# Replacements in an antibody Fv directed at a bacterial cupin domain

The surface covered by the binder consisted mainly of β-strands, with adjoining loops, on a bacterial cupin domain-containing protein. It presented a cluster of aromatic side chains, a mixture of acidic and basic groups, and stretches of exposed backbone. All structures and binding outcomes described here came from computational prediction, and none was measured.

Target sequence: MKNWPIWEKEVSKFDWEYNGNEECLILDGEVTVETDEGNFKIKPGDFVTFKDGLKCVWDVKKNIRKHYNFK

Starting Fv: VH: QVQLQQSGPGLVKPSQTLSLTCGISGDVVMRVGDRWNWLRQSPSRGLEWLGRTYYYNRWVNDYAVSMKSRITINPDTSRNQFSLQLNSVTPEDTAVYYCARYNAGDDDDDDDDLGVWGRGTLVTVSS VL: QSVLTQPPSASGTPGQRVTISCSGSSSTIEGQGVNWYQQVPGKPPKLLIYYDGDRPSGVSDRFSGSKSGTSASLAISGLQSEDEADYYCEAFDSSSESKVFGGGTKLTVL

Predicted starting complex, target first:
């Protein structure tokens, strides 16, 4: 995971649709990810997998930094 | 050692399109984790961020809201560069334009490339 | 006026500690990371501080950043003549969805 690139995003709210799976290790920040199945709070230390085809809204509450890998 | 080489005309007439190119050496434009930015600086407006392009599963462009209707930033992987186009310029677009690399996840102690900038290109918009 | 407000100038003598302030709002400094840049005349800006207080490789530990509420501060300890430059704060402004810079502070080393 430390060899994975880092992505960061400022406090903002945006739509995202996944093309491919994403595995993420959250390093810093706070995000609520809004989906058809509910809202998920994401915080430092979380390891999260987003599945191919997921449509969501990223509601970034604090500037997020994460390791990520697309499959 | 990442270096950025800017090129483009220094004089543009009002209502025309400003076009600049930033060549990259020591890195590749499609490298995951890198963000490729355009900025400008003028006495009247100071430092302004215009936008960025980067590869995150697909090419992503983020543009300053004030510029969104006039700006395009394009990567060119075959030439290892990225470009700025700013349409419908006015004299208020006169500035020194900078390209810059940012990599938020670069934790290598030997890497001093966090926030690498080109030398700047003065673009004057005048009749 | 800039969205981020800095004093237009600051000064100190060699060896002293100088601070440069950056005042913003809840949409800029309070909710975001703050970056600081040094610009020597005739050169592009150089990143000194990111995420409020982190330093890139190759930046002296004489430079430190801090943030409280809607204000951020750059401190330069052990002031040297080479520190004479313009200094800019920068943050993302969630209200305009853009990165914004302060108006800059010209530091003179006496």
């Amino acid at each position: 995971m430390k060899n994975w690139p880092i992505w960061e995003k400022e406090v903002s709210k945006f739509d995202w649709e996944y093309n491919g799976n994403e595995e993420c290790l959250i390093l810093d920040g706070e995000v609520t990810v809004e989906t058809d199945e509910g809202n998920f709070k994401i915080k430092p230390g979380d390891f999260v997998t987003f599945k191919d085809g997921l449509k969501c809204v990223w509601d970034v509450k604090k500037n997020i930094r994460k390791h990520y890998n697309f499959k | 050692q990442v270096q950025l080489q800017q090129s483009g005309p220094g004089l543009v007439k009002p209502s025309q399109t400003l076009s600049l190119t930033c060549g990259i050496s020591g890195d590749v434009v499609m490298r995951v984790g890198d963000r490729w930015n355009w900025l400008r600086q003028s006495p009247s407006r100071g430092l302004e961020w215009l936008g960025r392009t980067y590869y995150y599963n697909r090419w992503v462009n983020d543009y300053a809201v004030s510029m969104k209707s006039r700006i395009t930033i394009n990567p060119d992987t075959s030439r290892n560069q990225f470009s700025l186009q700013l349409n419908s310029v006015t004299p208020e677009d006169t500035a020194v334009y900078y390209c810059a690399r940012y990599n938020a996840g670069d934790d290598d102690d030997d890497d001093d490339d966090l926030g690498v900038w080109g030398r700047g290109t003065l673009v004057t918009v005048s009749s | 006026q800039s969205v981020l407000t800095q004093p237009p100038s600051a000064s100190g003598t060699p060896g002293q500690r100088v601070t440069i302030s950056c005042s913003g709002s809840s949409s800029t400094i309070e909710g975001q990371g703050v970056n600081w840049y040094q610009q020597v005349p005739g050169k592009p800006p150089k990143l000194l501080i990111y995420y409020d207080g982190d330093r890139p490789s190759g930046v002296s530990d004489r430079f430190s950043g801090s943030k409280s509420g809607t204000s951020a501060s750059l401190a330069i300890s052990g002031l040297q003549s080479e520190d004479e430059a313009d200094y800019y704060c920068e943050a993302f402004d969630s209200s305009s969805e853009s990165k914004v810079f302060g108006g800059g502070t010209k530091l003179t080393v006496l």

Residues were numbered sequentially along each chain, not by an antibody scheme. Binder residues are marked heavy or light, and all others belong to the target. Each mutant was compared with the baseline, the best design up to that point.

In the starting model, heavy Y56 in CDR-H2 lay against target W7, W16, Y68 and F70. Heavy R52 and light K99 formed salt bridges with target E10, and heavy D62 paired with target K9. Heavy R35, heavy R58 and light Q32 hydrogen-bonded to the target backbone at E8, E17 and V11, respectively.

## Heavy Y55V, heavy V60P, heavy G105S and light S94M

Relative to the starting design, these four replacements greatly reduced predicted binding. In CDR-H2, heavy V60 had rested on target W16 and heavy Y55 had grazed Y68. Heavy G105 in CDR-H3 had made marginal contact with target I6 and R65, as had light S94 in CDR-L3 with V11.

The mutant could not be placed reliably on the target, so its new contacts were unknown. Proline restricts the backbone and may have distorted CDR-H2, but no single replacement could be blamed. None was kept.

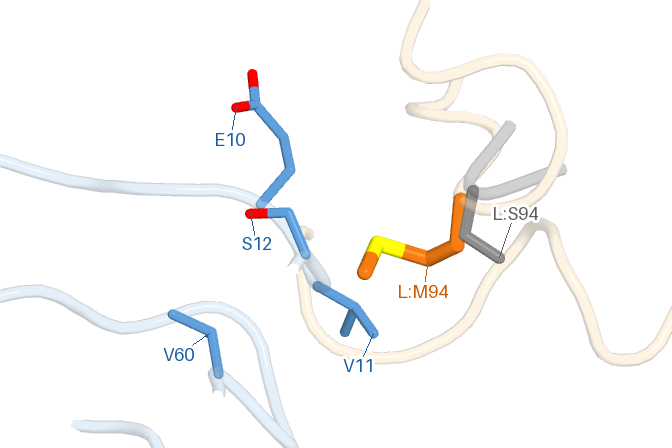
Light S94M is shown with target E10, V11, S12 and V60, the mutant laid onto the earlier design's pose, with the old side chain gray, the new one orange and target residues blue. The close-ups each come from a single predicted structure, whose polar contacts are dashed; the description keeps to bonds found in a majority of the models.

## Light D54R

Light D54R was predicted to be affinity-neutral. The aspartate, in CDR-L2, had no persistent contact with the target, whereas the arginine came close to target R65. Neighboring positive charges offer no attraction, although flexible, solvated side chains may have softened any repulsion. The baseline was unchanged.

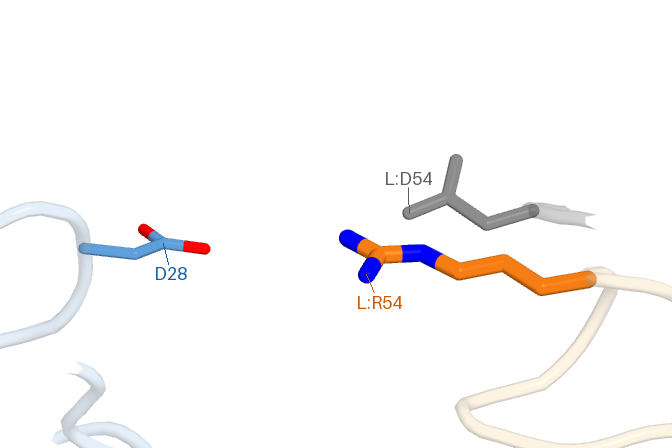
Light D54R is shown with target D28.

## Heavy Y56W

The heavy Y56W mutant showed poorer modelled binding. The CDR-H2 tyrosine had nestled against target W7, W16, Y68 and F70 while hydrogen-bonding to E22 and K66. With tryptophan, no dependable binding arrangement emerged. An indole is still aromatic but is larger and lacks the hydroxyl, so it probably matched this partly polar site less well. Tyrosine was retained.

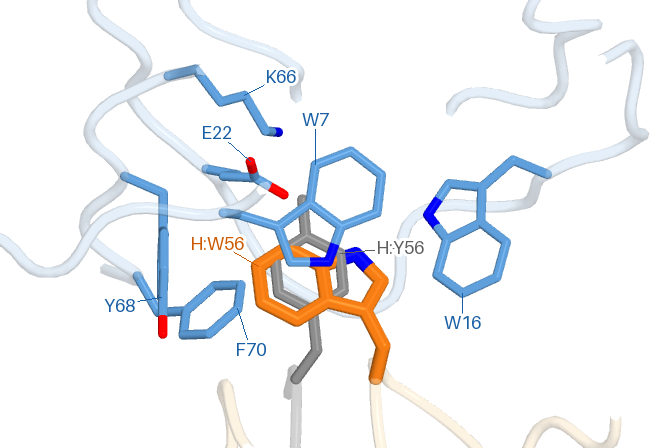
Heavy Y56W is shown among target W7, W16, E22, K66, Y68 and F70.

## Light G33L

Introducing light G33L raised predicted binding to the target. The glycine, in CDR-L1, had made no lasting contact, while the leucine reached target N63 and lay against it. The gain plausibly came from covering additional surface without giving up an existing side-chain interaction. This mutant became the baseline.

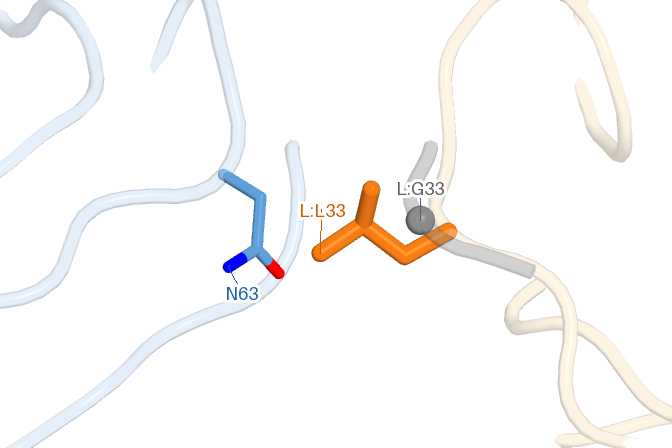
Light G33L is shown with target N63.

## Heavy Y56W on the light L33 background

For heavy Y56W on the new baseline, the prediction pointed to a large loss in affinity. Heavy Y56 had held the same aromatic contacts and the same hydrogen bonds to target E22 and K66, and the tryptophan mutant again had no well-defined position on the target. The added light-chain contact evidently did not compensate, and the replacement was dropped.

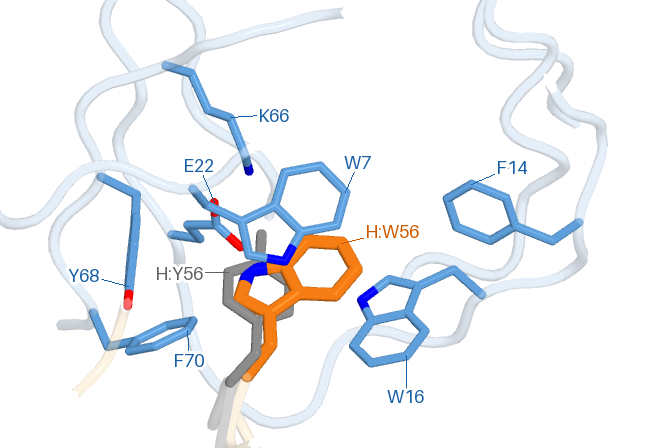
Heavy Y56W is shown among target W7, F14, W16, E22, K66, Y68 and F70.

## Heavy R35N and heavy Y56R

Together, heavy R35N and heavy Y56R sharply reduced computed binding relative to the baseline. Heavy R35 in CDR-H1 had hydrogen-bonded to the backbone of target E8, and heavy Y56 had occupied the aromatic cluster. The mutant complex was too uncertain for contacts to be assigned.

Arginine would exchange a ring for a positive charge near target K66, and asparagine might be too short to reach E8. The tryptophan mutants made loss of the tyrosine a likely contributor, but the two effects were not separated. Neither replacement was kept.

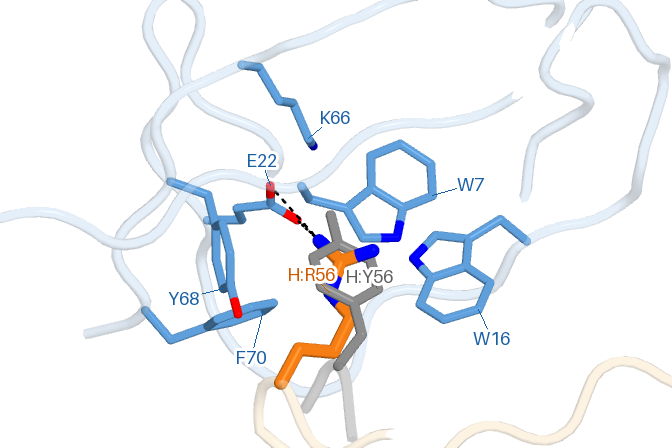
Heavy Y56R is shown among target W7, W16, E22, K66, Y68 and F70.

## Light Y51V

Light Y51V was predicted to be affinity-reducing. In the baseline, this CDR-L2 tyrosine hydrogen-bonded to target E8 and lay across E8 and R65. Valine made no sustained contact, and the salt bridge from light K99 to target E10 also disappeared. A short aliphatic group presumably lacked both the reach and the polarity suited to these long, charged side chains. The tyrosine stayed.

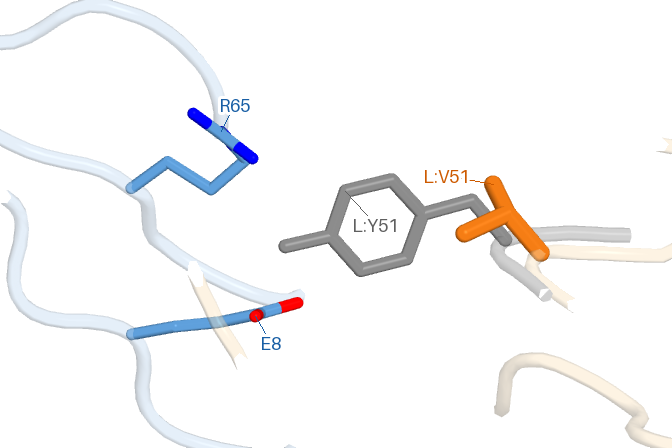
Light Y51V is shown with target E8 and R65.

## Heavy G33S

The heavy G33S mutant showed better predicted binding. Glycine at this CDR-H1 position had only brushed target I6, whereas serine formed a hydrogen bond to its backbone. Serine can satisfy an exposed peptide group while adding little bulk, which probably suited this close approach to a strand. The replacement was carried forward.

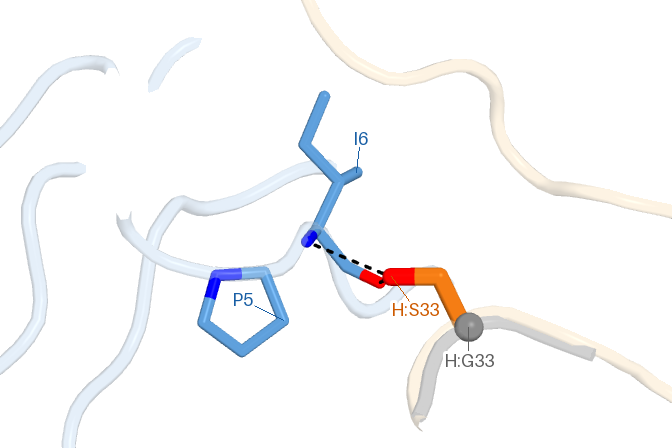
Heavy G33S is shown with target P5 and I6.

## Heavy G105I and light Q32N

Introducing heavy G105I with light Q32N raised modelled binding. Their own contacts changed little. Heavy I105 in CDR-H3 skimmed target I6 and R65 as the glycine had, and light N32 in CDR-L1 preserved the glutamine's packing and backbone hydrogen bond at V11.

Elsewhere, light S94 settled against target V11, while the bond from the heavy A104 backbone to R65 and the salt bridge from light K99 to E10 were lost. The shorter amide may have let the light chain sit closer, but these mixed changes did not clearly explain the gain. Both replacements entered the baseline.

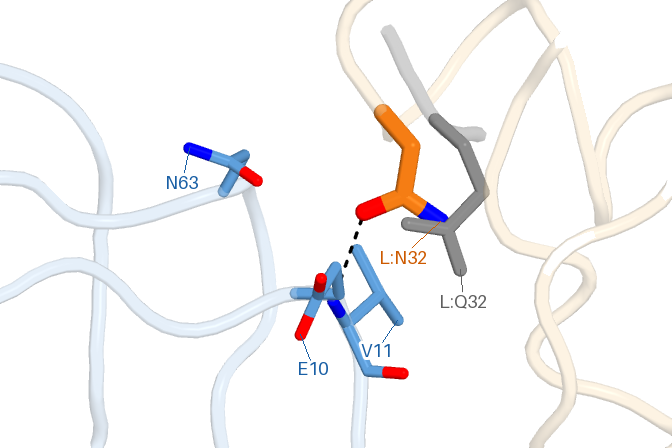
Light Q32N is shown with target E10, V11 and N63.

## Heavy V32G

For heavy V32G, the prediction pointed to a gain in affinity. The CDR-H1 valine had pressed against target P5, whereas glycine only grazed P5, I6 and Y68. Heavy Y102 gained packing against target E8, and light S94 gained a hydrogen bond to the V11 backbone, although heavy R35 lost its bond to the E8 backbone. Removing the side chain may have allowed the Fv to seat more favorably overall. This mutant became the baseline.

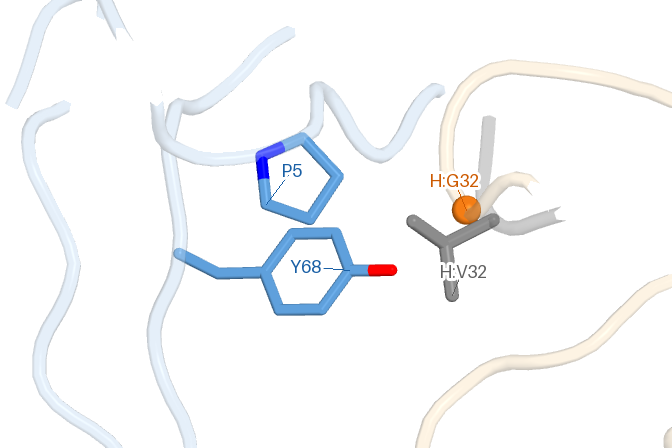
Heavy V32G is shown with target P5 and Y68.

## Heavy G32E, light G31A, light S94G and light E97D

The combined effect of these four replacements was to reduce predicted binding. Heavy E32 restored packing against target P5. As with valine there, heavy R35 bonded to the E8 backbone and heavy Y102 no longer lay against E8.

In CDR-L3, light G94 gave up the serine's hydrogen bond and packing at target V11, and light D97 lost the glutamate's faint contact with K13. Light A31 in CDR-L1, like glycine, scarcely reached V11. Either renewed bulk near P5 or the looser hold on V11 could have accounted for the decline. The set was discarded.

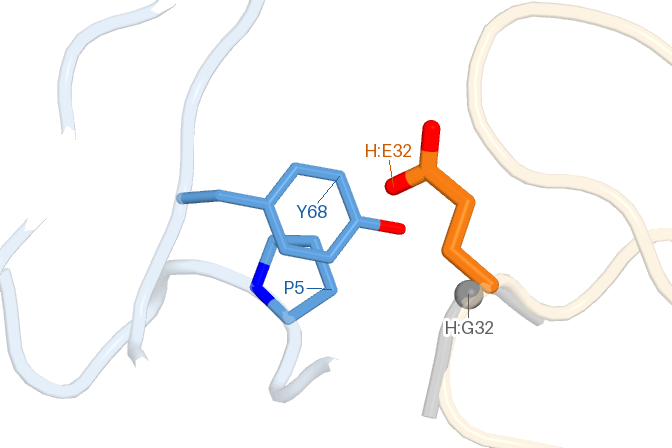
Heavy G32E is shown with target P5 and Y68.

## Heavy D34N, heavy R35Y, heavy N103R and light G31V

This combination was predicted to be affinity-enhancing. In CDR-H1, heavy R35 had been left with glancing contacts to target I6, W7 and E8, and the tyrosine re-established a hydrogen bond to the E8 backbone. Light V31 made nonpolar contact with target V11, which glycine had hardly reached.

Heavy positions 34 in CDR-H1 and 103 in CDR-H3 had no stable target contact before or after, and heavy D106 lost a hydrogen bond to target H67. Heavy Y35 and light V31 offered the most direct explanations, but neither was tested alone. All four replacements were carried forward.

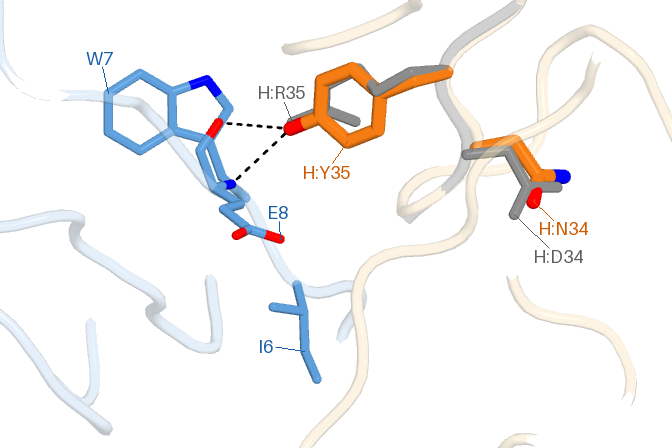
Heavy R35Y and heavy D34N are shown with target I6, W7 and E8.

## Heavy R58K

The heavy R58K mutant showed essentially unchanged computed binding. Lysine kept the CDR-H2 arginine's contact with target W16 but lost its hydrogen bond to the E17 backbone. Both residues can lay a long side chain over an aromatic ring, which may have mattered more than the bond. Arginine remained in the baseline.

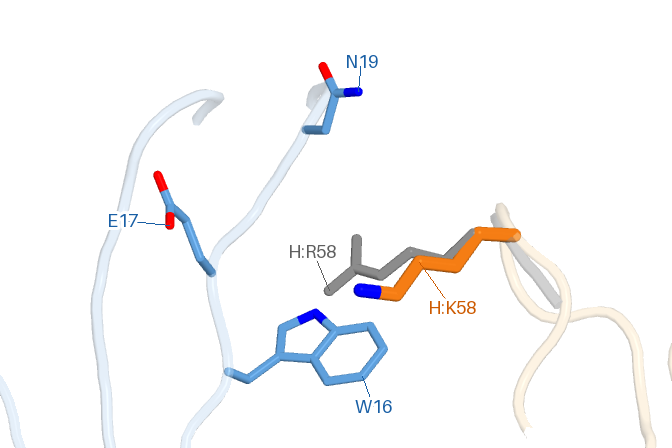
Heavy R58K is shown with target W16, E17 and N19.

## Heavy D108N and heavy D109N

Introducing heavy D108N and heavy D109N left predicted binding about the same. Neutralizing these CDR-H3 residues removed the salt bridge from heavy D108 to target K2, while heavy position 109 still brushed I6. Heavy D106 regained its hydrogen bond to target H67. The salt bridge may have contributed little, or the recovered bond may have offset its loss. The pair was not adopted.

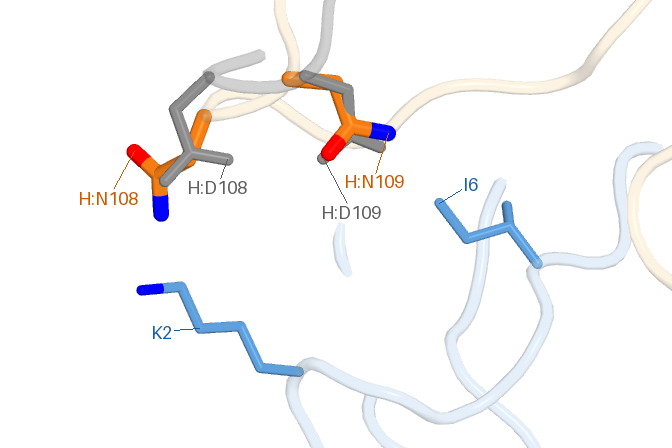
Heavy D108N and heavy D109N are shown with target K2 and I6.

## Heavy G32F

For heavy G32F, the prediction pointed to a loss in affinity. The CDR-H1 glycine had only skirted target P5 and Y68, whereas phenylalanine lay against P5. Heavy D106 also shifted, leaving target L27 to contact I6 and hydrogen-bond to H67. Valine, glutamate and phenylalanine had thus all engaged P5 in designs that trailed their glycine counterparts, suggesting that bulk here hindered seating of the wider interface. Glycine was retained.

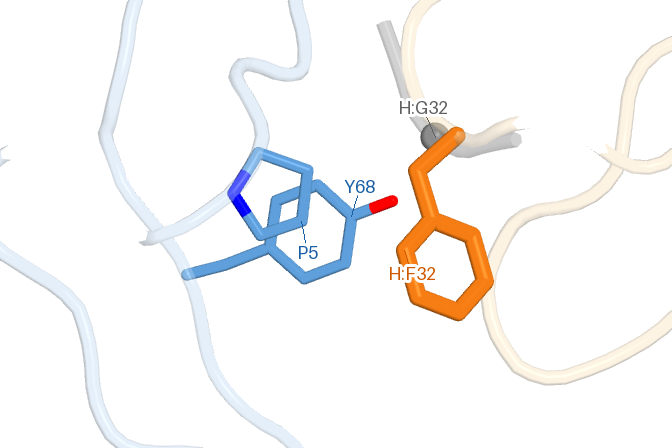
Heavy G32F is shown with target P5 and Y68.

## Final design and target preferences

The best design carried heavy V32G, G33S, D34N, R35Y, N103R and G105I, together with light G31V, Q32N and G33L. Its predicted binding was far better than that of the starting Fv, and its interface was modelled with confidence.

Final Fv: VH: QVQLQQSGPGLVKPSQTLSLTCGISGDVVMRGSNYWNWLRQSPSRGLEWLGRTYYYNRWVNDYAVSMKSRITINPDTSRNQFSLQLNSVTPEDTAVYYCARYRAIDDDDDDDDLGVWGRGTLVTVSS VL: QSVLTQPPSASGTPGQRVTISCSGSSSTIEVNLVNWYQQVPGKPPKLLIYYDGDRPSGVSDRFSGSKSGTSASLAISGLQSEDEADYYCEAFDSSSESKVFGGGTKLTVL

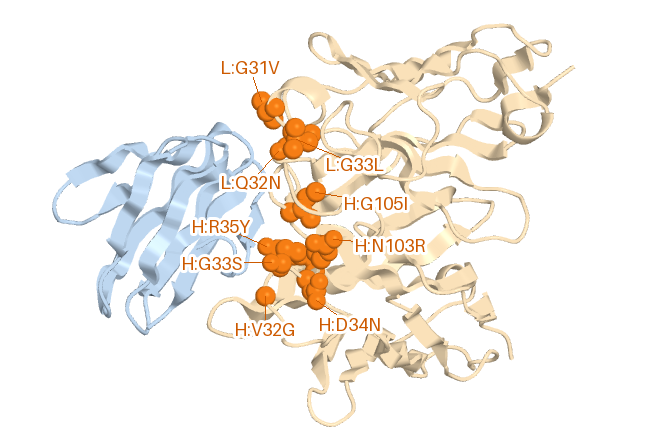
The whole final complex is shown with the target pale blue, the binder pale orange and the side chains that differ from the start as orange spheres.

The predictions favored tyrosine at two sites that combined packing with hydrogen bonding: heavy 56, in the target's aromatic cluster beside E22 and K66, and light 51, across E8 and R65. They also favored a small hydroxyl at heavy 33 for the I6 backbone and leucine at light 33 against N63. With support only from combined replacements, they favored tyrosine at heavy 35 for the E8 backbone and an enclosure of V11 by nonpolar light V31 and polar light N32 and S94.

Complementary charges accompanied this core, with heavy R52 and light K99 at target E10, heavy D62 at K9 and heavy D107 at R65, although none was varied. Lysine at heavy 58 and neutral amides at heavy 108 and 109 were tolerated, and arginine at light 54 brought no predicted benefit. The changes to avoid, by these predictions, were replacing heavy Y56, even with the larger aromatic tryptophan, shortening light Y51 to valine, and adding bulk at heavy 32, where glycine was preferred despite making less contact with target P5.